User: The target is an EthD domain-containing protein from an unclassified Microbacterium: MAEQKRRGLLHVQMDIAPEHEDELNTWYWQEHLPERLAVPGFLSGRRFEIVDGGPPKYLAIYDLEDVSVLDSPEYQRLINPPDPRTKEIGRMLNTNIRRVYVEIPRLEA

The starting design is an 86-residue minibinder: QPLTEEEARERLDQYPNLANVNKYMEKLVEKDPDKFLIVQEKMEAMLEGEEREIFRGLMAKMIEKVREYRAQRAAEGGGSGEEAAQ

A model of the two together, with the target as the first chain:
């Protein structure tokens, strides 16, 4: 059987000083999340705030058709170069942890 | 329980994150109508409850506008290659 493409996951954790949280959250919904969803192969995006386990406070998870989406021209145009507001937000972050995963396949029933 | 656009806008003050998404969507529909449909579908699928119903109410007229644009483009878009040189 030919090797099947595996789902990807983009996992981003962010922390920021409390006085900047409103600006981070406004920017995320107004600009950042919809821009990612516009990229072919970004299947979904969700944000969470922590309730247990300590910082970083914010988590974003994006489901990807596969990890090669992150090498696509559409995605690369968003990040190279990032727009000025995205750069400004980045300078405000205390923590910005980015990880990329592939799904471990499930056994068939 | 479909909401009209007016009803959706009246409730939008309760959902500032959704209001910010809507600002993006209003710009996108003018800038790139085909991409608007892609993002709209993904956003609706991720929303639940009242937020989904508000979003659907806000998007309805823009979706129809894009569908009309696409239908007109398909009707006109036949094999008119190579006219752009002049």
């Amino acid at each position: 059987m030919a090797e099947q493409k595996r789902r990807g996951l983009l996992h981003v954790q962010m922390d920021i000083a409390p006085e900047h949280e409103d600006e981070l959250n406004t920017w995320y919904w107004q600009e950042h999340l919809p821009e990612r969803l516009a990229v072919p192969g970004f299947l979904s995006g969700r944000r969470f705030e922590i309730v247990d386990g300590g910082p970083p406070k914010y988590l974003a998870i994006y489901d990807l058709e596969d990890v090669s989406v992150l090498d696509s021209p559409e995605y690369q145009r968003l990040i190279n170069p990032p727009d000025p507001r995205t750069k400004e937000i980045g300078r405000m972050l205390n923590t910005n942890i980015r990880r990329v995963y592939v799904e471990i396949p499930r056994l068939e029933a | 329980q479909p909401l009209t656009e007016e009803e959706a806008r009246e409730r939008l003050d309760q959902y500032p994150n959704l209001a910010n998404v809507n600002k993006y969507m209003e710009k996108l529909v003018e800038k790139d109508p085909d991409k608007f449909l892609i993002v709209q579908e993904k956003m609706e699928a991720m929303l639940e409850g009242e937020e989904r119903e508000i979003f659907r109410g806000l998007m309805a007229k823009m979706i129809e506008k894009v569908r009309e644009y696409r239908a007109q483009r398909a009707a006109e878009g036949g094999g008119s290659g190579e006219e752009a040189a002049q």

Where do they meet?

Advisor: Binder helices 2 and 3 cover a helical stretch of the target and the adjoining loop and strand. On helix 2, N17, N20, V21 and Y24 lie against target T26, W29, Q30, P34 and E35. On helix 3, K35, V39, K42, M43 and M46 meet target L37, A38, F42, S44 and G45. All structures and binding changes here are computed predictions, not measurements.

User: In the first round, is binding lower or higher after N17D and V39I together?

Advisor: Much lower, by prediction. In the starting design, binder N17 hydrogen-bonds to target W29, and binder V39 rests against target L37 and A38. The replacements add a negative charge and a methylene group, respectively. The variant has no reliable modelled placement, and this round cannot separate their effects.

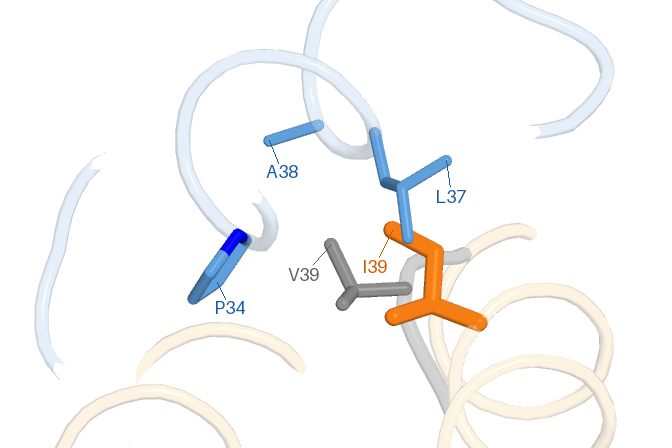
Binder V39I beside target P34, L37 and A38, with the old side chain gray, the new one orange and target residues blue. In every panel, a dashed line is a polar contact in that particular model; a bond that most other predictions lack is treated as absent in the text.

User: Could G81S give the binder a tighter hold?

Advisor: No, the predicted hold stays similar. Binder position 81 lies in a loop near the chain's end, where neither glycine nor serine keeps contact with the target. The starting design remains the current lead.

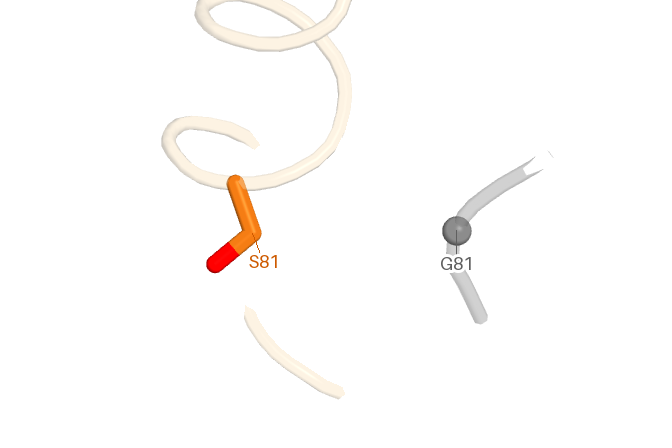
Binder G81S, with the old binder overlaid on the new pose and no target residue close enough to draw.

User: Would N20Q make the binder better?

Advisor: Probably not; it looks worse in the prediction. Binder N20 nestles against target T26, W29 and Q30. Glutamine carries the same amide one carbon farther out, which may position it poorly, but the variant's pose is too uncertain to tell.

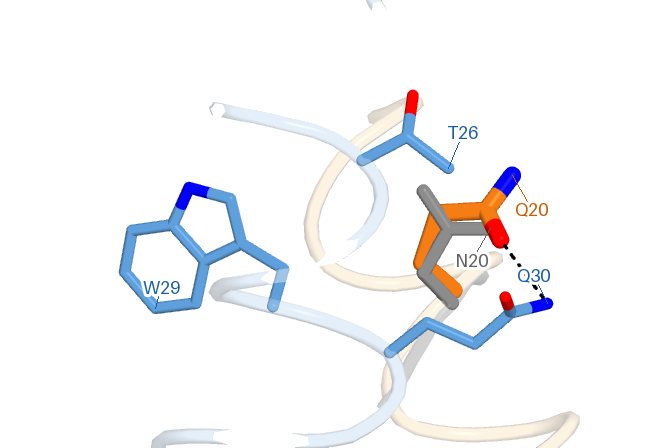
Binder N20Q beside target T26, W29 and Q30.

User: What is the impact of N17D with N20H on binding strength?

Advisor: Predicted strength decreases sharply. Both binder asparagines touch target W29, so a charge and an imidazole ring arrive on the same patch. No dependable pose shows what either does. N17D is common to both failed pairs, which makes it a suspect without isolating it.

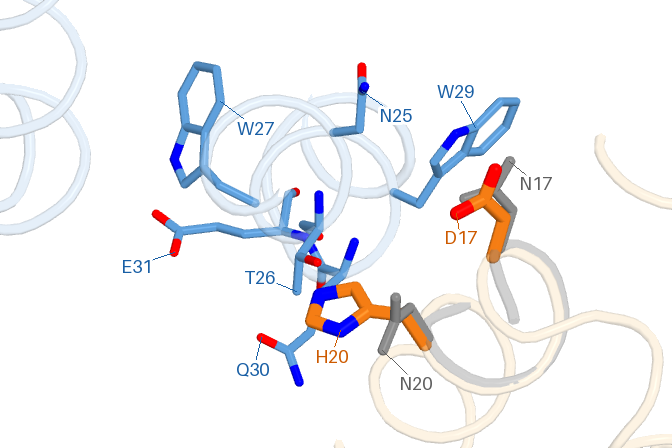
Binder N17D and N20H overlaid on the earlier pose, near target residues including T26, W29 and Q30.

User: Is binding lower or higher after V39I alone?

Advisor: Far lower, as modelled. Isoleucine is hydrophobic and branched like valine, so the likely difficulty is its extra bulk against target L37 and A38. That remains an inference, since the variant cannot be placed with confidence.

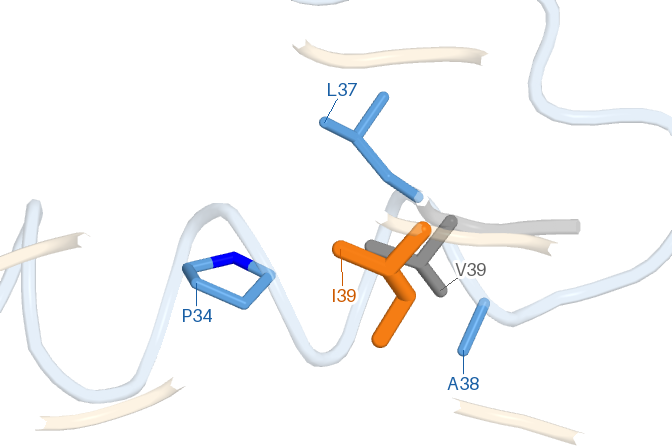
Binder V39I beside target P34, L37 and A38.

User: Could N20H with M46Q tighten the hold?

Advisor: Yes, a tighter hold is predicted, and this becomes the current lead. Binder H20 keeps the contacts with target T26, W29 and Q30 and adds a hydrogen bond to T26. Binder K23 now touches target Q30 too.

On helix 3, binder M46 lies against target L37, S44 and G45, whereas Q46 trades that packing for a hydrogen bond to the G45 backbone. An amide can pair with accessible backbone groups on a strand in a way methionine cannot. Either replacement, or both, could supply the gain.

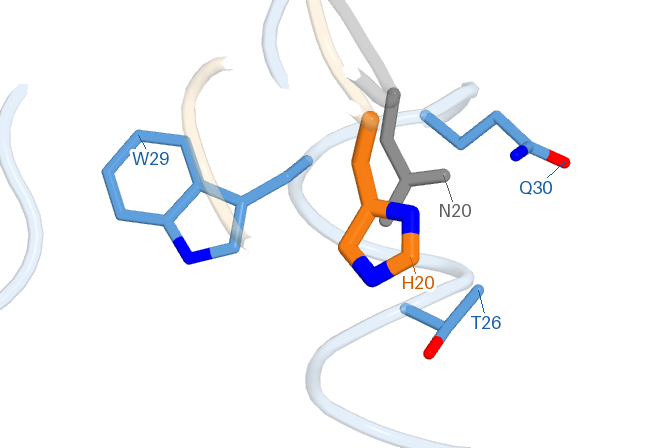
Binder N20H beside target T26, W29 and Q30.

User: Would H20F with K42Q improve the binder?

Advisor: Probably not; the prediction is far worse, with no trustworthy pose. Phenylalanine cannot form the hydrogen bond from binder H20 to target T26. In the current lead, binder K42 donates hydrogen bonds to the backbone of target L37, V39 and F42, an arrangement that shorter, neutral glutamine probably cannot reproduce. Either loss could matter.

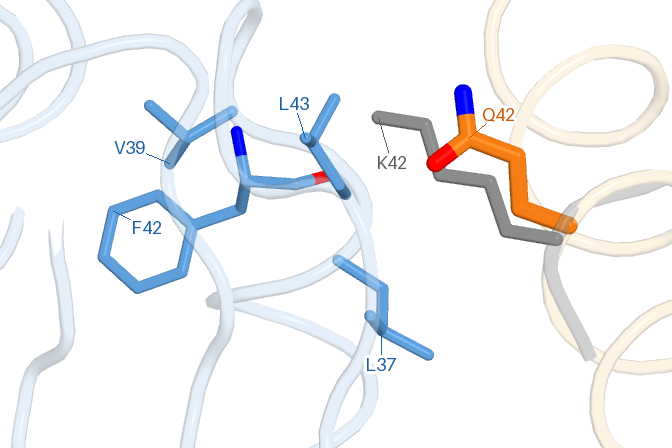
Binder K42Q overlaid on the earlier pose, beside target L37, V39, F42 and L43.

User: How does N17D by itself affect binding strength?

Advisor: Computed strength decreases greatly. Binder D17 still touches target W29 but loses the hydrogen bond. The bond from binder H20 to target T26 also disappears, and packing shifts along both helices. Aspartate is about the size of asparagine, so its charge or missing amide donor is the likely cause.

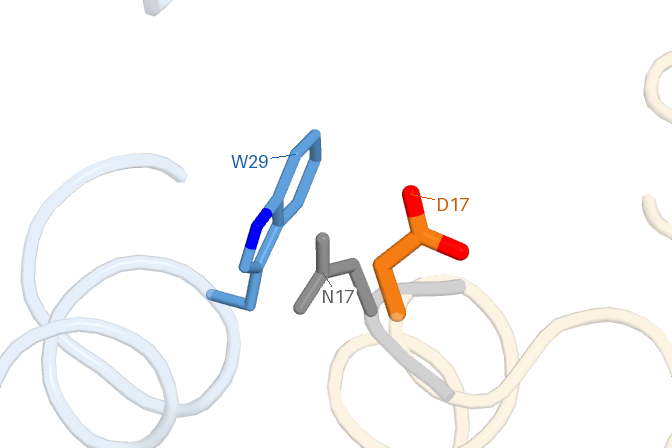
Binder N17D beside target W29.

User: Is binding lower or higher after H20N with Q46L?

Advisor: Predicted binding is much lower, and the pose is unresolved. Binder position 20 returns to its starting residue, while leucine's side chain cannot hydrogen-bond to target G45. Its branched shape may also fit the strand poorly, though this pair does not isolate that effect.

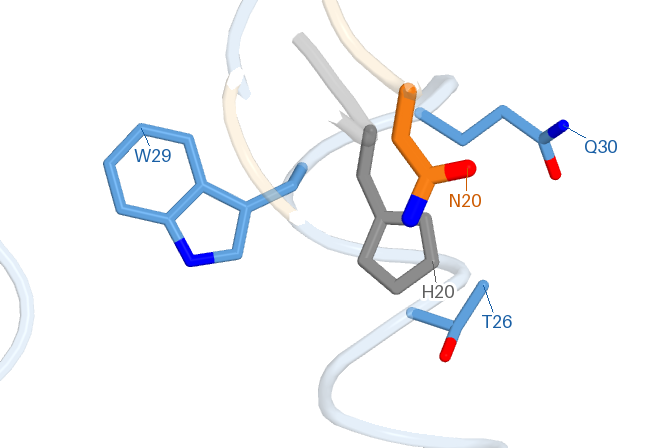
Binder H20N beside target T26, W29 and Q30.

User: Could V39I give the current lead a tighter hold?

Advisor: No, a far looser hold is expected. Binder I39 keeps target A38 but touches P34 in place of L37. On helix 2, binder K23 loses target Q30 and binder Y24 loses target E35. The larger side chain appears to disturb how both helices sit.

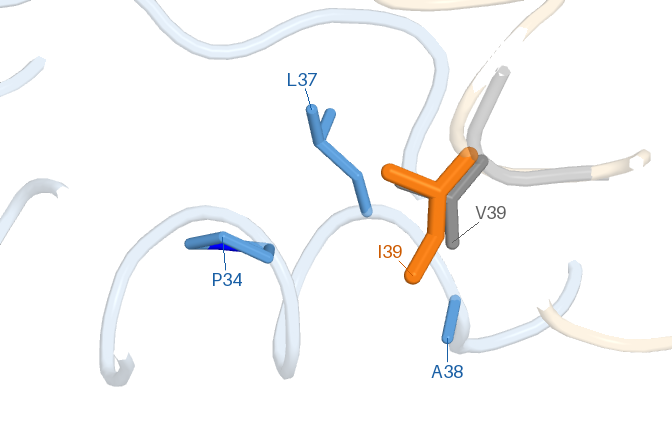
Binder V39I beside target P34, L37 and A38.

User: Would V66A make the binder better?

Advisor: Probably, yes; it is predicted to be better and is carried forward. Binder position 66 is on helix 4, with no lasting target contact before or after. Elsewhere, binder H20 gains a hydrogen bond to target Q30, binder I38 reaches target A38, and binder V39 adds target P34. The smaller side chain may let the binder's helices settle differently.

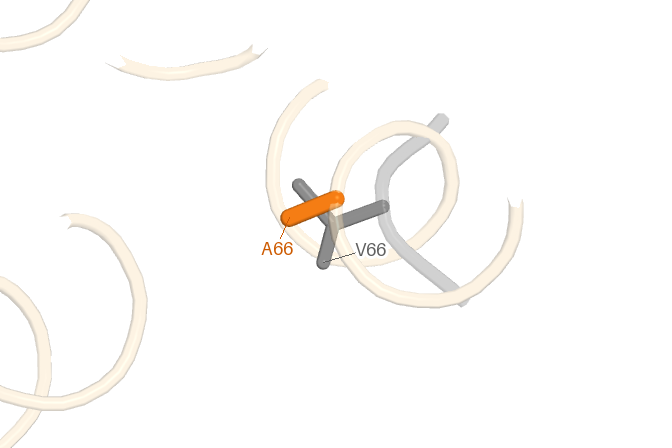
Binder V66A, with no target residue close enough to draw.

User: What does N17D do to binding strength in this design?

Advisor: Modelled strength again decreases steeply. Binder D17 lies against target W29 without the asparagine's hydrogen bond. Target Q30 also loses its hydrogen bond with binder H20 and its contact with binder K23. The same loss at W29 in two backgrounds supports a need for the neutral amide.

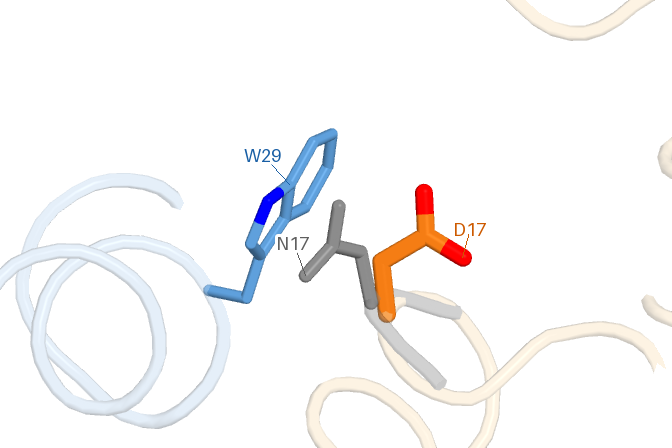
Binder N17D beside target W29.

User: Is binding lower or higher after L28A?

Advisor: Higher, by prediction, so L28A joins the current lead. Binder position 28 is on helix 2, but neither residue steadily touches the target, and the contacts do not explain the gain. Alanine favors helices and takes less room, so an effect within the binder is possible.

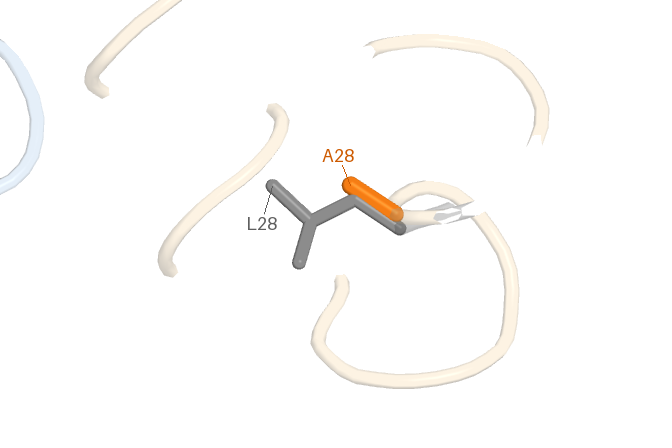
Binder L28A, with no target residue close enough to draw.

User: Could Q46S strengthen the hold?

Advisor: No, the computed hold stays similar, and Q46 is kept. Binder S46 preserves the hydrogen bond to the target G45 backbone and touches target S44. Binder K42 loses its bonds to target L37 and V39 but meets target L43, while binder M43 reaches target L33. These gains and losses may cancel.

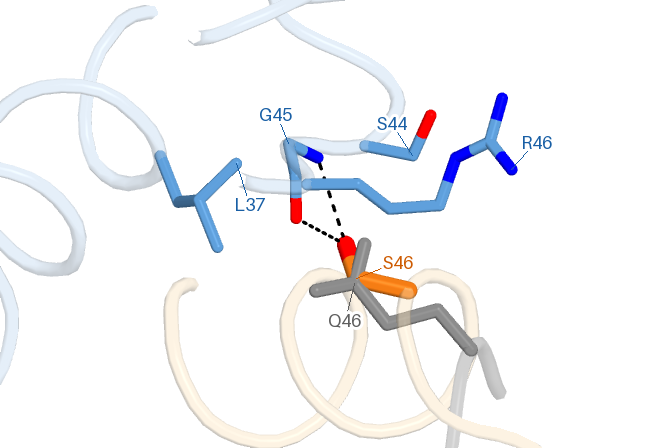
Binder Q46S beside target L37, S44, G45 and R46.

User: Would K23S be an improvement?

Advisor: Probably not; the prediction looks unchanged, so K23 stays. The short serine on helix 2 only grazes target Q30, and binder H20 loses its hydrogen bond to that residue. Neither interaction seems essential here.

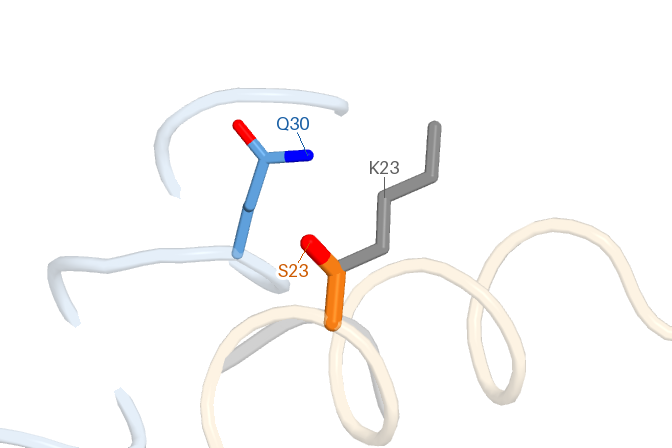
Binder K23S beside target Q30.

User: What is the impact of H20N alone on binding strength?

Advisor: Predicted strength is essentially unaffected, and H20 is retained. Binder N20 loses target T26 but still touches W29 and hydrogen-bonds to Q30. This hints that position 46 drives the outcomes of N20H with M46Q and of H20N with Q46L, although the background now differs.

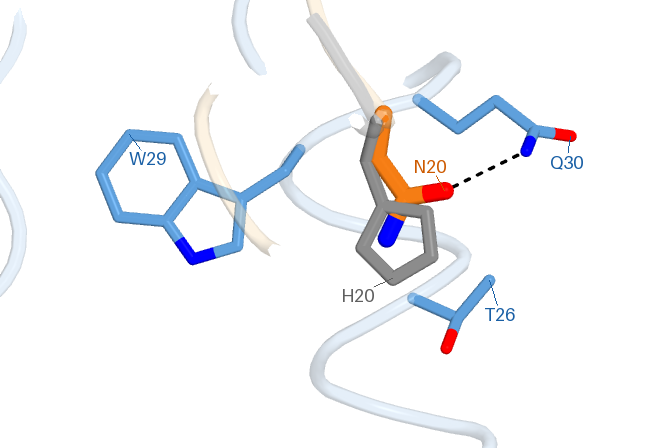
Binder H20N beside target T26, W29 and Q30.

User: Is binding lower or higher after H20R?

Advisor: Neither; it is modelled as essentially the same, and the current lead stands. Binder R20 keeps the packing against target T26, W29 and Q30 and the hydrogen bond to T26, but loses the bond to Q30. Since arginine fits, length alone is unlikely to explain the N20Q result.

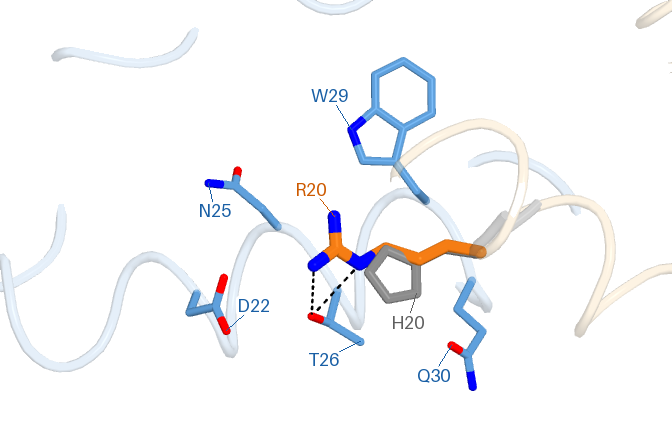
Binder H20R beside target D22, N25, T26, W29 and Q30.

User: Which design is best overall?

Advisor: The one carrying N20H, L28A, M46Q and V66A: QPLTEEEARERLDQYPNLAHVNKYMEKAVEKDPDKFLIVQEKMEAQLEGEEREIFRGLMAKMIEKAREYRAQRAAEGGGSGEEAAQ

It is predicted to bind far better than the starting design, with a confidently modelled interface. In that complex, target E35 also forms a hydrogen bond with binder Y24 and a salt bridge with binder K35.

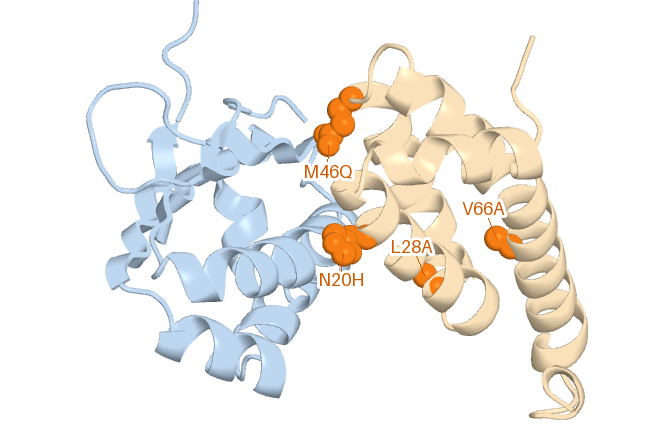
The final complex, with the target pale blue, the binder pale orange and the side chains of N20H, L28A, M46Q and V66A as orange spheres.

User: What does this target want from a binder?

Advisor: The predictions most clearly favor asparagine at binder position 17, hydrogen-bonded to target W29, and a compact valine at binder position 39, against target P34, L37 and A38. At binder position 46 they appear to favor a polar side chain that bonds to the target G45 backbone, either glutamine or serine. Binder position 20 accepts histidine, asparagine or arginine, each bonding to target T26, Q30 or both.

Binder K42 bonds to the target's backbone, while binder V21, Y24, K35, I38 and M43 supply further packing, though none of these is tested alone. Away from the interface, alanine is favored at binder positions 28 and 66.

The predictions argue strongly against aspartate at binder position 17 and isoleucine at 39, conservative as both seem, and against glutamine at 20 in the starting design. H20F, K42Q and Q46L also warrant caution, since each removes a hydrogen-bonding group in use at the interface, but the evidence against them comes only from paired replacements.